# Fitting a nanobody to a YdhG-like domain

How does a binder grip a surface that mixes aromatic rings, lysines and a glycine-rich loop? Rings offer hydrophobic area, lysines need water or a polar partner, and glycines offer only backbone. This site on a YdhG-like domain-containing protein from Hyphomicrobiales poses all three problems. Every structure and binding outcome here is predicted, and none is measured.

Target sequence: MNKTVNDYITGLSGTPADVAKGLHGAILAAGGTKDSVKWGHPIYEAGGPVCLIKAAKDHVTLGFWRGADMLDLDPRLAKGGGKGDMAFIKVKALGEVDLAQMARLVARGIALNVEKGDPFKS

Starting nanobody (VHH): EVQLVESGGGLVQPGGSLTLSCAASGFTFSENPMAWYRQAPGKKRELVAGIGSEGYTDYMDSVKGRFTISRDNAKNSVYLQMNSLRAEDTAVYYCAALVLTPPPGRYWGQGTLVTVSS

Predicted complex (target, then binder):
């Protein structure tokens, strides 16, 4: 049985569960993504991967595949290593983020996939 | 420093088999997904197969039933068993990590060339 994103969130406890639920809602509110659990965590796709969430013990990581192209939009985005195409926001509590702003970041990620193509193919 | 080192590429005849290996270091291997990508001449790089920290796998359609991704967490290694090879499988194959623990990011190896030719 493949796990759904709702199954993933239901399996969490504490503050990370609340954060994951809130971020999931914001990502869906942006519209235009298909969500699934791949490789052990939620992934949201539109013309390729847009973003992911991954719960840890005391926080949830929100990652954007096109995040390096969005750094000017939110000072919380931290550019990832390696290829340097991703950027991440570490969220310890929902009060740390503006959920409407998170939805705007998702919308920008979708638009970037249209403009630049599927991140899995670059 | 995150390092991914591929090996096992080479020249093989159509219908043949090859095993690719990737040794990983510089991050908590067992907690992060791994993948193989490939890039054929004149083509965009594409995801071939992925494997999660708990062993869940996914494959592109054209390799399903022919390729198998696996991992050995004790050896910090990921493998791609390639069977029934075809000319269209000719490409540089890249080991990749989606690291969500410190240091987070998408990391690549240097690549290993697989040539399928008579």
């Amino acid at each position: 049985m493949n796990k759904t994103v709702n199954d993933y969130i239901t399996g969490l406890s504490g503050t990370p569960a609340d954060v994951a639920k809130g971020l999931h809602g914001a990502i869906l509110a942006a519209g235009g993504t298909k969500d699934s659990v791949k490789w052990g965590h939620p992934i949201y796709e539109a013309g390729g991967p847009v973003c992911l969430i991954k719960a840890a013990k005391d926080h949830v990581t929100l990652g954007f595949w096109r995040g390096a192209d969005m750094l000017d939009l939110d000072p919380r985005l931290a550019k990832g290593g390696g290829k340097g195409d991703m950027a991440f926001i570490k969220v310890k509590a929902l009060g740390e983020v503006d959920l409407a702003q998170m939805a705007r970041l998702v919308a920008r990620g979708i638009a970037l996939n249209v403009e630049k193509g599927d991140p899995f193919k670059s | 420093e995150v390092q991914l080192v591929e090996s096992g590429g080479g020249l093989v005849q159509p219908g043949g088999s090859l095993t690719l290996s990737c040794a990983a270091s510089g991050f908590t291997f067992s907690e992060n997904p791994m993948a193989w990508y490939r890039q054929a001449p004149g083509k965009k790089r594409e995801l071939v197969a992925g494997i999660g920290s708990e062993g869940y796998t996914d494959y592109m359609d054209s390799v399903k039933g022919r390729f198998t991704i696996s991992r050995d967490n004790a050896k910090n290694s990921v493998y791609l068993q390639m069977n029934s090879l075809r000319a269209e499988d000719t490409a540089v194959y890249y080991c990749a990590a989606l690291v969500l623990t410190p240091p987070p990011g998408r990391y690549w190896g240097q690549g290993t060339l697989v040539t399928v030719s008579s």

Numbering runs sequentially along each chain, without an antibody scheme. The nanobody's third binding loop, CDR3, lies across the target's strands and its Gly80–Met86 loop, while framework residues reach target Trp39, Phe120 and Lys121. A script picks the swaps, always in the binder, and applies them to the running best, initially the starting design.

## Mutant 1

The swaps are p.Glu31Gly, p.Gly50Glu, p.Gly52Glu and p.Tyr56Thr. Binder Glu31 grazes target Lys54, both glycines graze target Trp39, and Tyr56 rests on target Asn2. Introduced together, they compromise predicted affinity.

Only Glu52 still reaches the target, faintly, and binder Leu47 loses target Trp39. Carboxylates may be poor neighbours for that ring at these positions.

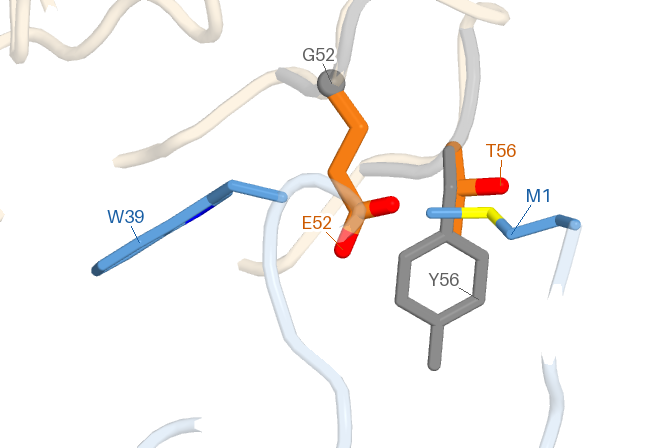
Swaps p.Tyr56Thr and p.Gly52Glu near target Met1 and Trp39, with the old binder overlaid on the new pose, old side chains gray, new ones orange and target residues blue. Throughout, dashed lines are the polar contacts of just the one model drawn; the text counts only contacts that most of the models share.

## Mutant 2

Next come p.Ile51Phe, p.Val99Ile and p.Gly105Ser. The original residues brush target Trp39, Phe88 and the Gly80/Gly81/Phe88 patch, respectively. Binding drops sharply, per model.

No reliable complex emerges. Position 105 may need glycine's flexibility, though any of the swaps could be responsible.

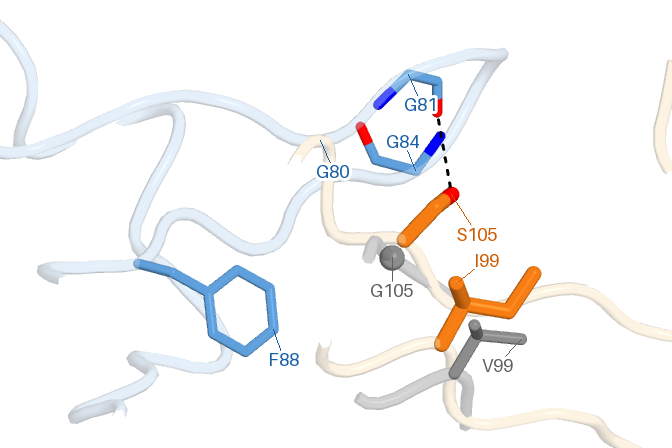
Swaps p.Gly105Ser and p.Val99Ile with target Gly80, Gly81, Gly84 and Phe88.

## Mutant 3

This mutant combines p.Asp58Ile, p.Leu100Phe, p.Pro104Met and p.Tyr107Val. Binder Asp58 skims target Lys38 and Trp39, and Leu100 nestles against target His41, Leu52 and Lys54. Binder Pro104 and Tyr107 both meet target Gly81. The predicted result is parity with the running best, which stays.

The nanobody docks differently, however, with Phe100 against target Arg108, Ala111, Leu112 and Glu115. The tie therefore says little about tolerance at the original site.

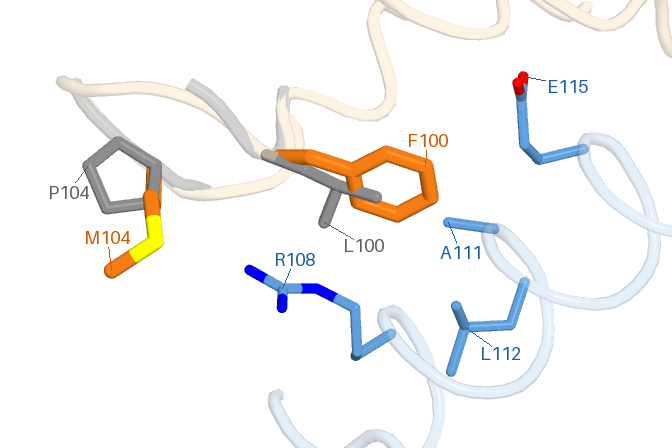
Swaps p.Leu100Phe and p.Pro104Met with target Arg108, Ala111, Leu112 and Glu115, old binder overlaid.

## Mutant 4

Here p.Gly52Pro replaces a glycine at the edge of target Trp39, and p.Tyr107Phe alters a ring lying on target Gly81 and Gly82. The pair severely compromises computed affinity.

Binder Pro52 now presses on the tryptophan and Phe107 keeps both glycines, so the contacts do not explain the loss.

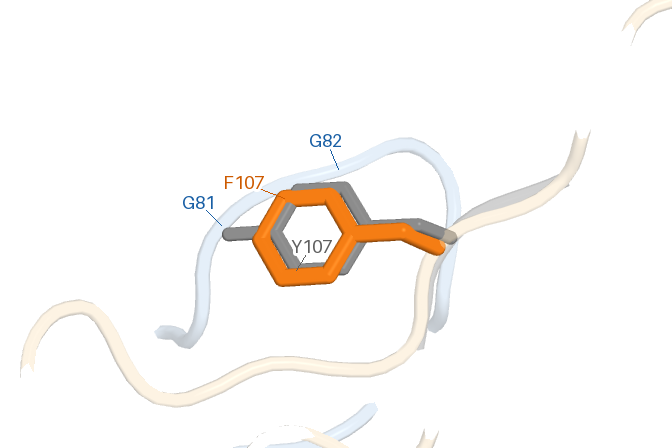
Swap p.Tyr107Phe beside target Gly81 and Gly82.

## Mutant 5

The swaps are p.Pro33Val, p.Gly105Tyr and p.Arg106His. Binder Pro33 sits on target Trp39. Beside the lightly engaged Gly105, binder Arg106 contacts target Trp65 and Met86, salt-bridges to Asp85 and hydrogen-bonds to the backbones of Lys83 and Pro119. Modelled binding falls steeply.

The binder cannot be placed with confidence. Crowding at 105 and loss of the arginine's network are both plausible causes.

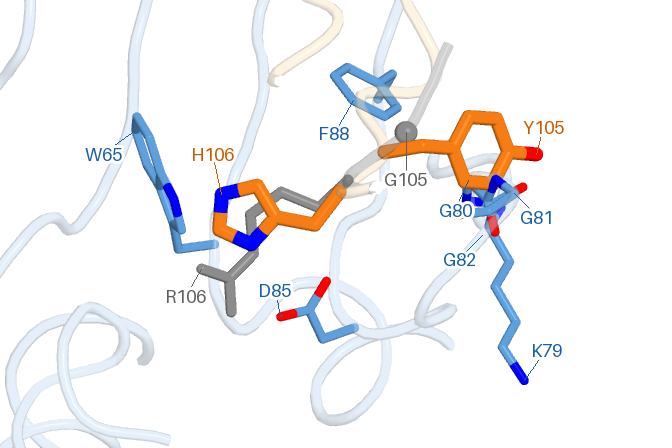
Swaps p.Arg106His and p.Gly105Tyr on the earlier pose, near target Trp65, Gly81, Asp85 and Phe88.

## Mutant 6

Two swaps, p.Glu54Arg and p.Thr101Asp, alter residues without stable contacts, while p.Tyr56Asp removes the ring on target Asn2 and p.Arg106Ser removes target Asp85's partner. Predicted binding is level with the running best, so none is kept.

Binder Ser106 makes backbone hydrogen bonds with target Gly81, Lys83 and Gly84. Binder Asp101 pairs with target Lys54, and Asp56 bonds to the backbone of target Trp39 and Gly40. These gains may offset the lost arginine contacts.

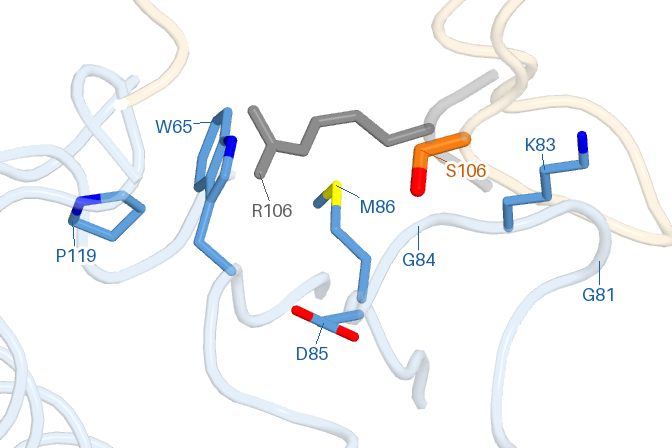
Swap p.Arg106Ser with target Trp65, Gly81, Lys83, Gly84 and Asp85.

## Mutant 7

This set is p.Gly50Asn, p.Tyr56Leu, p.Pro104Asn and p.Arg106Lys. The first two sites adjoin target Trp39 and Asn2, and the others bond to the backbone of target Gly81 and Lys83. Expected affinity is badly compromised.

Both backbone bonds survive, and binder Asn50 hydrogen-bonds to target Trp39. Binder Lys106, however, lacks arginine's salt bridge and packing, suggesting that positive charge alone is no substitute.

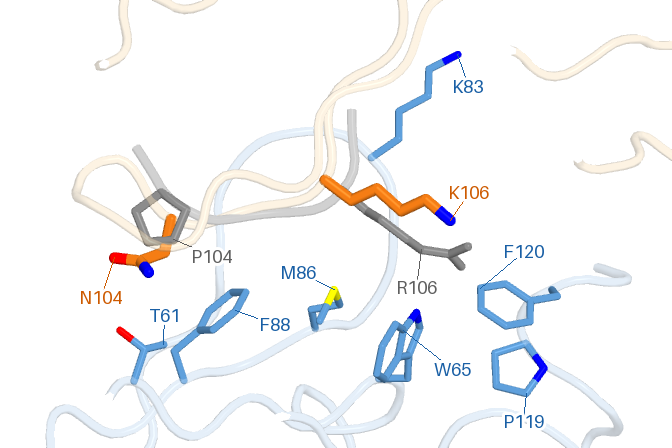
Swaps p.Arg106Lys and p.Pro104Asn with target Trp65, Lys83, Met86 and Phe88.

## Mutant 8

Now p.Pro33Val and p.Tyr56Glu change the residues resting on target Trp39 and Asn2, respectively. Binding rises, per model, and this becomes the running best.

Binder Val33, Glu56 and the unchanged Asp58 all lie against target Trp39. Fuller enclosure of its broad indole ring probably helps, though neither swap is tested alone.

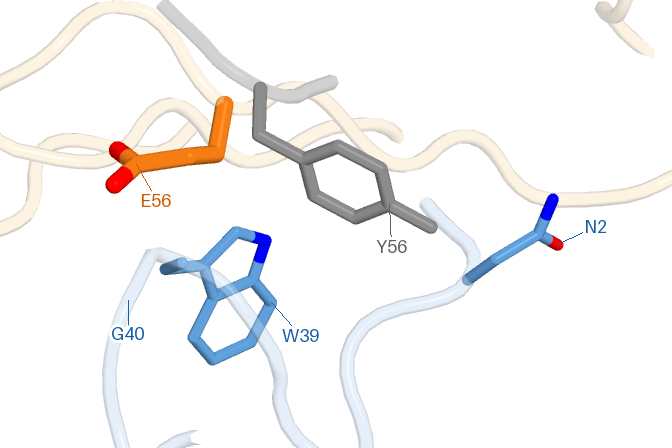
Swap p.Tyr56Glu with target Asn2, Trp39 and Gly40.

## Mutant 9

The swaps are p.Gly50Leu, p.Asp58Phe and p.Pro104Trp. Binder Gly50 and Asp58 border target Trp39, Asp58 also salt-bridges to target Lys38, and Pro104 leans on target Phe88. The computed result is a large loss relative to the running best.

Binder Leu50 and Trp104 add contacts, but Phe58 finds no lasting partner and Leu47 loses its hold on target Trp39 and its backbone bond to target Phe120. New bulk may be displacing more useful interactions.

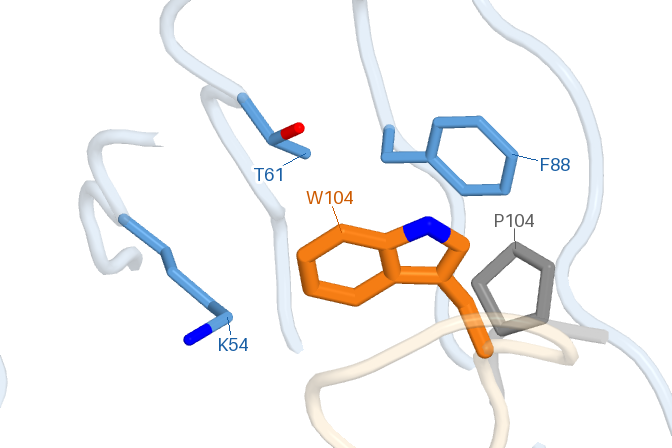
Swap p.Pro104Trp with target Lys54, Thr61 and Phe88.

## Mutant 10

This mutant carries p.Asn32Glu, p.Asp58Ser, p.Val99Ile and p.Arg106Leu. Binder Asn32 has no regular partner, Val99 skims target Phe88, and Asp58 and Arg106 salt-bridge to target Lys38 and Asp85. Predicted affinity improves, and all four swaps carry forward.

Binder Leu106 lies on target Gly84 and Met86 and bonds through its backbone to Gly81, Lys83 and Gly84. Binder Ser58 hydrogen-bonds to target Trp39, and framework Arg45 to target Ser122; binder Glu32 and Ile99 have no stable contacts. Better backbone pairing, with less positive charge beside target Lys83, may outweigh the lost salt bridges.

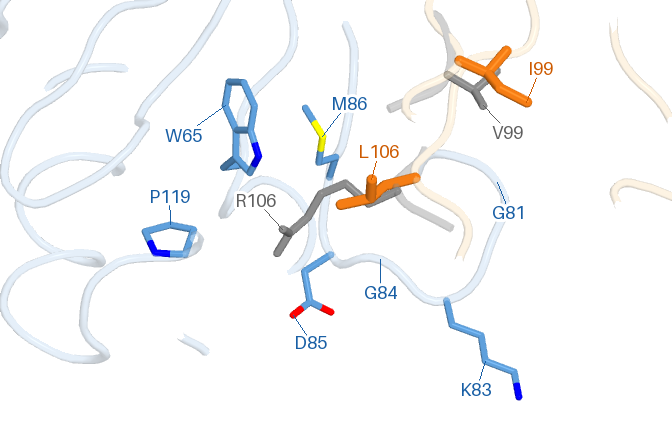
Swaps p.Arg106Leu and p.Val99Ile with target Gly81, Lys83, Gly84 and Met86.

## Mutant 11

Here p.Gly50Pro and p.Ser58Ile change two neighbours of target Trp39, while p.Pro104Val changes the residue on target Gly81 and Phe88. Binding plunges, per model.

No dependable docking is found. Isoleucine lacks serine's hydrogen-bonding hydroxyl, and adding or removing proline may distort the backbone.

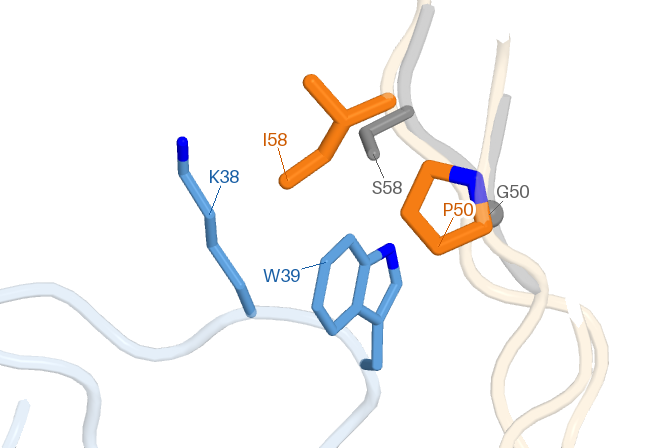
Swaps p.Ser58Ile and p.Gly50Pro on the earlier pose, beside target Lys38 and Trp39.

## Mutant 12

The swaps are p.Gly50Tyr, p.Leu98Phe, p.Gly105Leu and p.Leu106His. Both original leucines touch target Met86, while the glycines lie near target Trp39 and Gly81. Predicted binding falls far below the running best.

The complex is too uncertain to interpret. Bulkier side chains may overcrowd the interface.

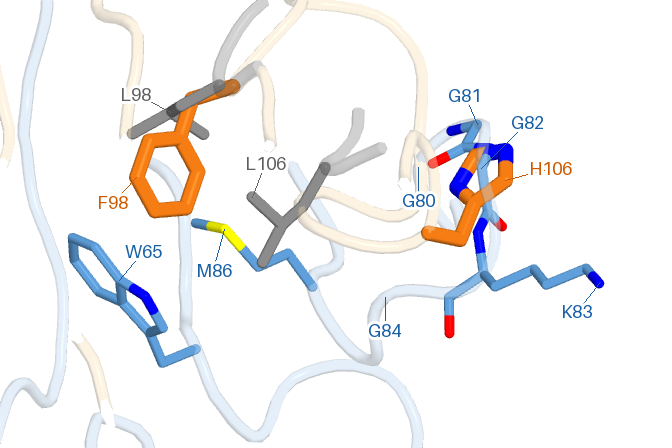
Swaps p.Leu106His and p.Leu98Phe on the earlier pose, with target Trp65, Gly84 and Met86.

## Mutant 13

This set is p.Ser58Arg, p.Pro104Ser, p.Gly105Ile and p.Tyr107Thr. Binder Ser58 bonds to target Trp39, and the others line the target's glycine-rich loop. Together, the swaps compromise modelled affinity.

The nanobody relocates, putting Arg58 by target Asn113 and Val114, and Ile105 on target Ala103, Arg104 and Ala107. The altered CDR3 probably fits its original site less well.

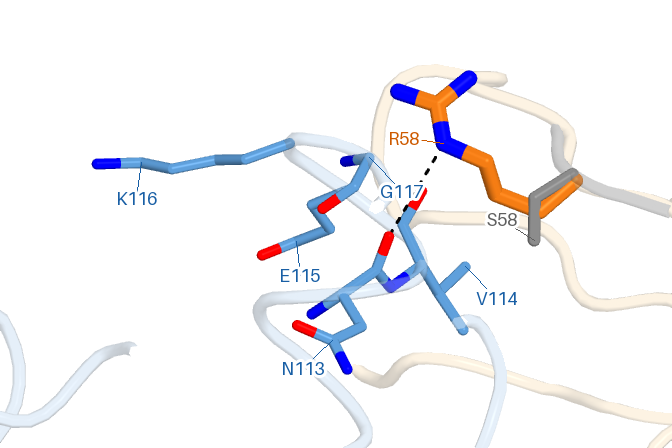
Swap p.Ser58Arg with target Asn113, Val114 and Gly117, old binder overlaid.

## Mutant 14

Three swaps, p.Gly50Phe, p.Ile51Asn and p.Ser58Tyr, surround target Trp39, while p.Leu106Thr replaces the leucine on target Gly84 and Met86. Binding drops heavily in the prediction.

No trustworthy arrangement results. The added rings may crowd the tryptophan, and a polar residue at 51 may unsettle the nanobody's own packing.

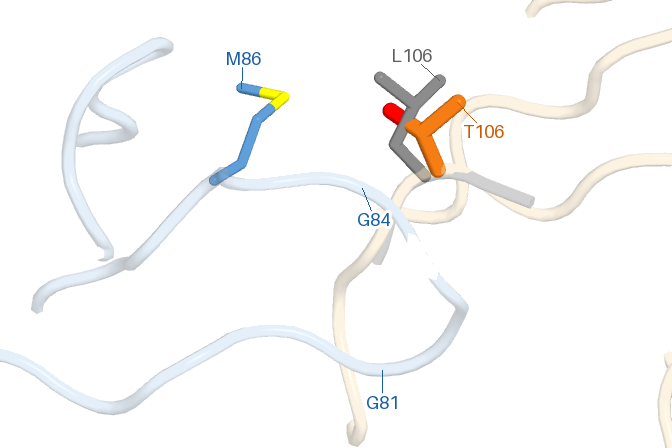
Swap p.Leu106Thr on the earlier pose, with target Gly81, Gly84 and Met86.

## Mutant 15

Here p.Leu100Phe and p.Leu106Val replace the leucines on target His41/Leu52/Lys54 and Gly84/Met86, respectively. The result is a large predicted loss against the running best.

Both replacements are hydrophobic, yet no convincing complex forms. Shape probably matters: phenylalanine is larger and flatter than leucine, and valine branches closer to the backbone.

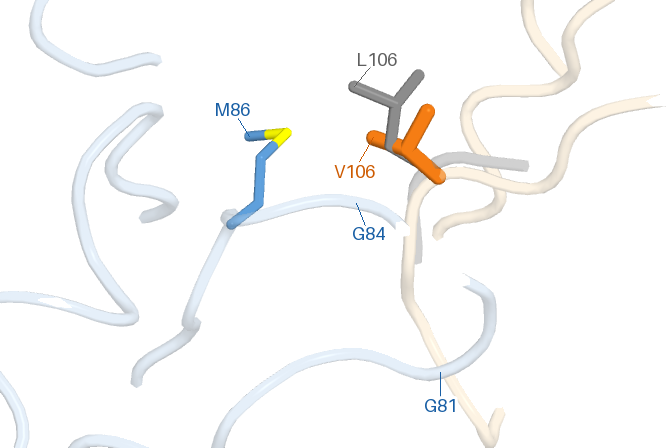
Swap p.Leu106Val with target Gly81, Gly84 and Met86.

## Mutant 16

The swaps are p.Val33Leu, p.Gly50Tyr, p.Pro102Ser and p.Leu106Gln. Binder Val33 and Gly50 face target Trp39, Pro102 touches target His59, and Leu106 holds the glycine-rich loop. Computed affinity is greatly compromised.

Binder Leu33 and Tyr50 both reach target Trp39 and Phe120, but the framework loses contacts with target Trp39 and Ser122, and Gln106 lacks the backbone bond to target Gly84. The larger residues may wedge the framework away.

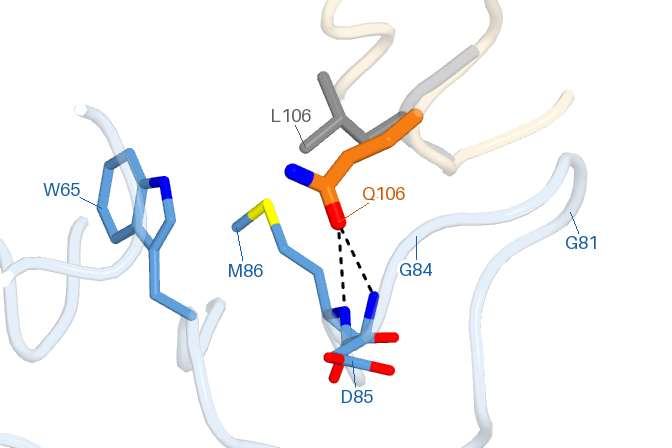
Swap p.Leu106Gln with target Gly81, Gly84, Asp85 and Met86.

## Mutant 17

This mutant combines p.Glu56Gln, p.Thr101Ser and p.Pro102Glu. Binder Glu56 rests on target Trp39, Thr101 grazes target Lys54, and Pro102 meets target His59. Binding rises, per model, and the swaps are kept.

Binder Gln56 spans target Met1 and Trp39, Ser101 hydrogen-bonds to target Lys54, and Glu102 just reaches target Lys90. The new bond and a negative charge near lysine may both contribute.

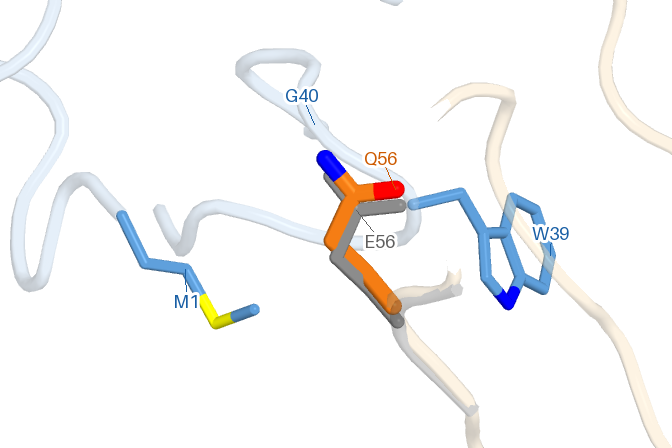
Swap p.Glu56Gln with target Met1, Trp39 and Gly40.

## What this target wants

Mutant 17 is the overall best, accumulating the swaps of mutants 8, 10 and 17. Its predicted binding is far better than the starting design's, and its interface is modelled with confidence.

Final sequence: EVQLVESGGGLVQPGGSLTLSCAASGFTFSEEVMAWYRQAPGKKRELVAGIGSEGQTSYMDSVKGRFTISRDNAKNSVYLQMNSLRAEDTAVYYCAALILSEPPGLYWGQGTLVTVSS

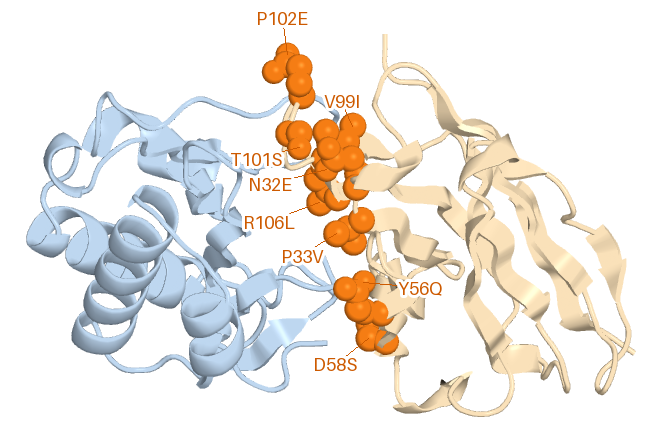
The whole final complex, with the target pale blue, the binder pale orange and side chains that differ from the start as orange spheres.

The predictions favor surrounding target Trp39 with modest side chains: nonpolar Val33 and Leu47, and polar Gln56 and Ser58. Binder residues 44–47 hold the target's Phe120–Ser122 tail, partly through backbone bonds.

In CDR3, they favor leucine at 98 on target Trp65 and Met86, leucine at 100 on target His41, Leu52 and Lys54, and a small polar partner for that lysine at 101. The target's glycine-rich loop is best met by backbone hydrogen bonds from binder Pro104 and Leu106, with the rings of Tyr107 and Trp108 alongside.

They argue against replacing binder Gly50, Ile51, Gly52 or Gly105, since every mutant doing so fares worse. Phenylalanine at 100 accompanies a shifted or uncertain pose, and histidine, lysine, threonine, valine or glutamine at 106 accompanies large losses. Because swaps always arrive in groups, these preferences remain inferences. Overall, the predictions favor a close fit and backbone pairing over added bulk.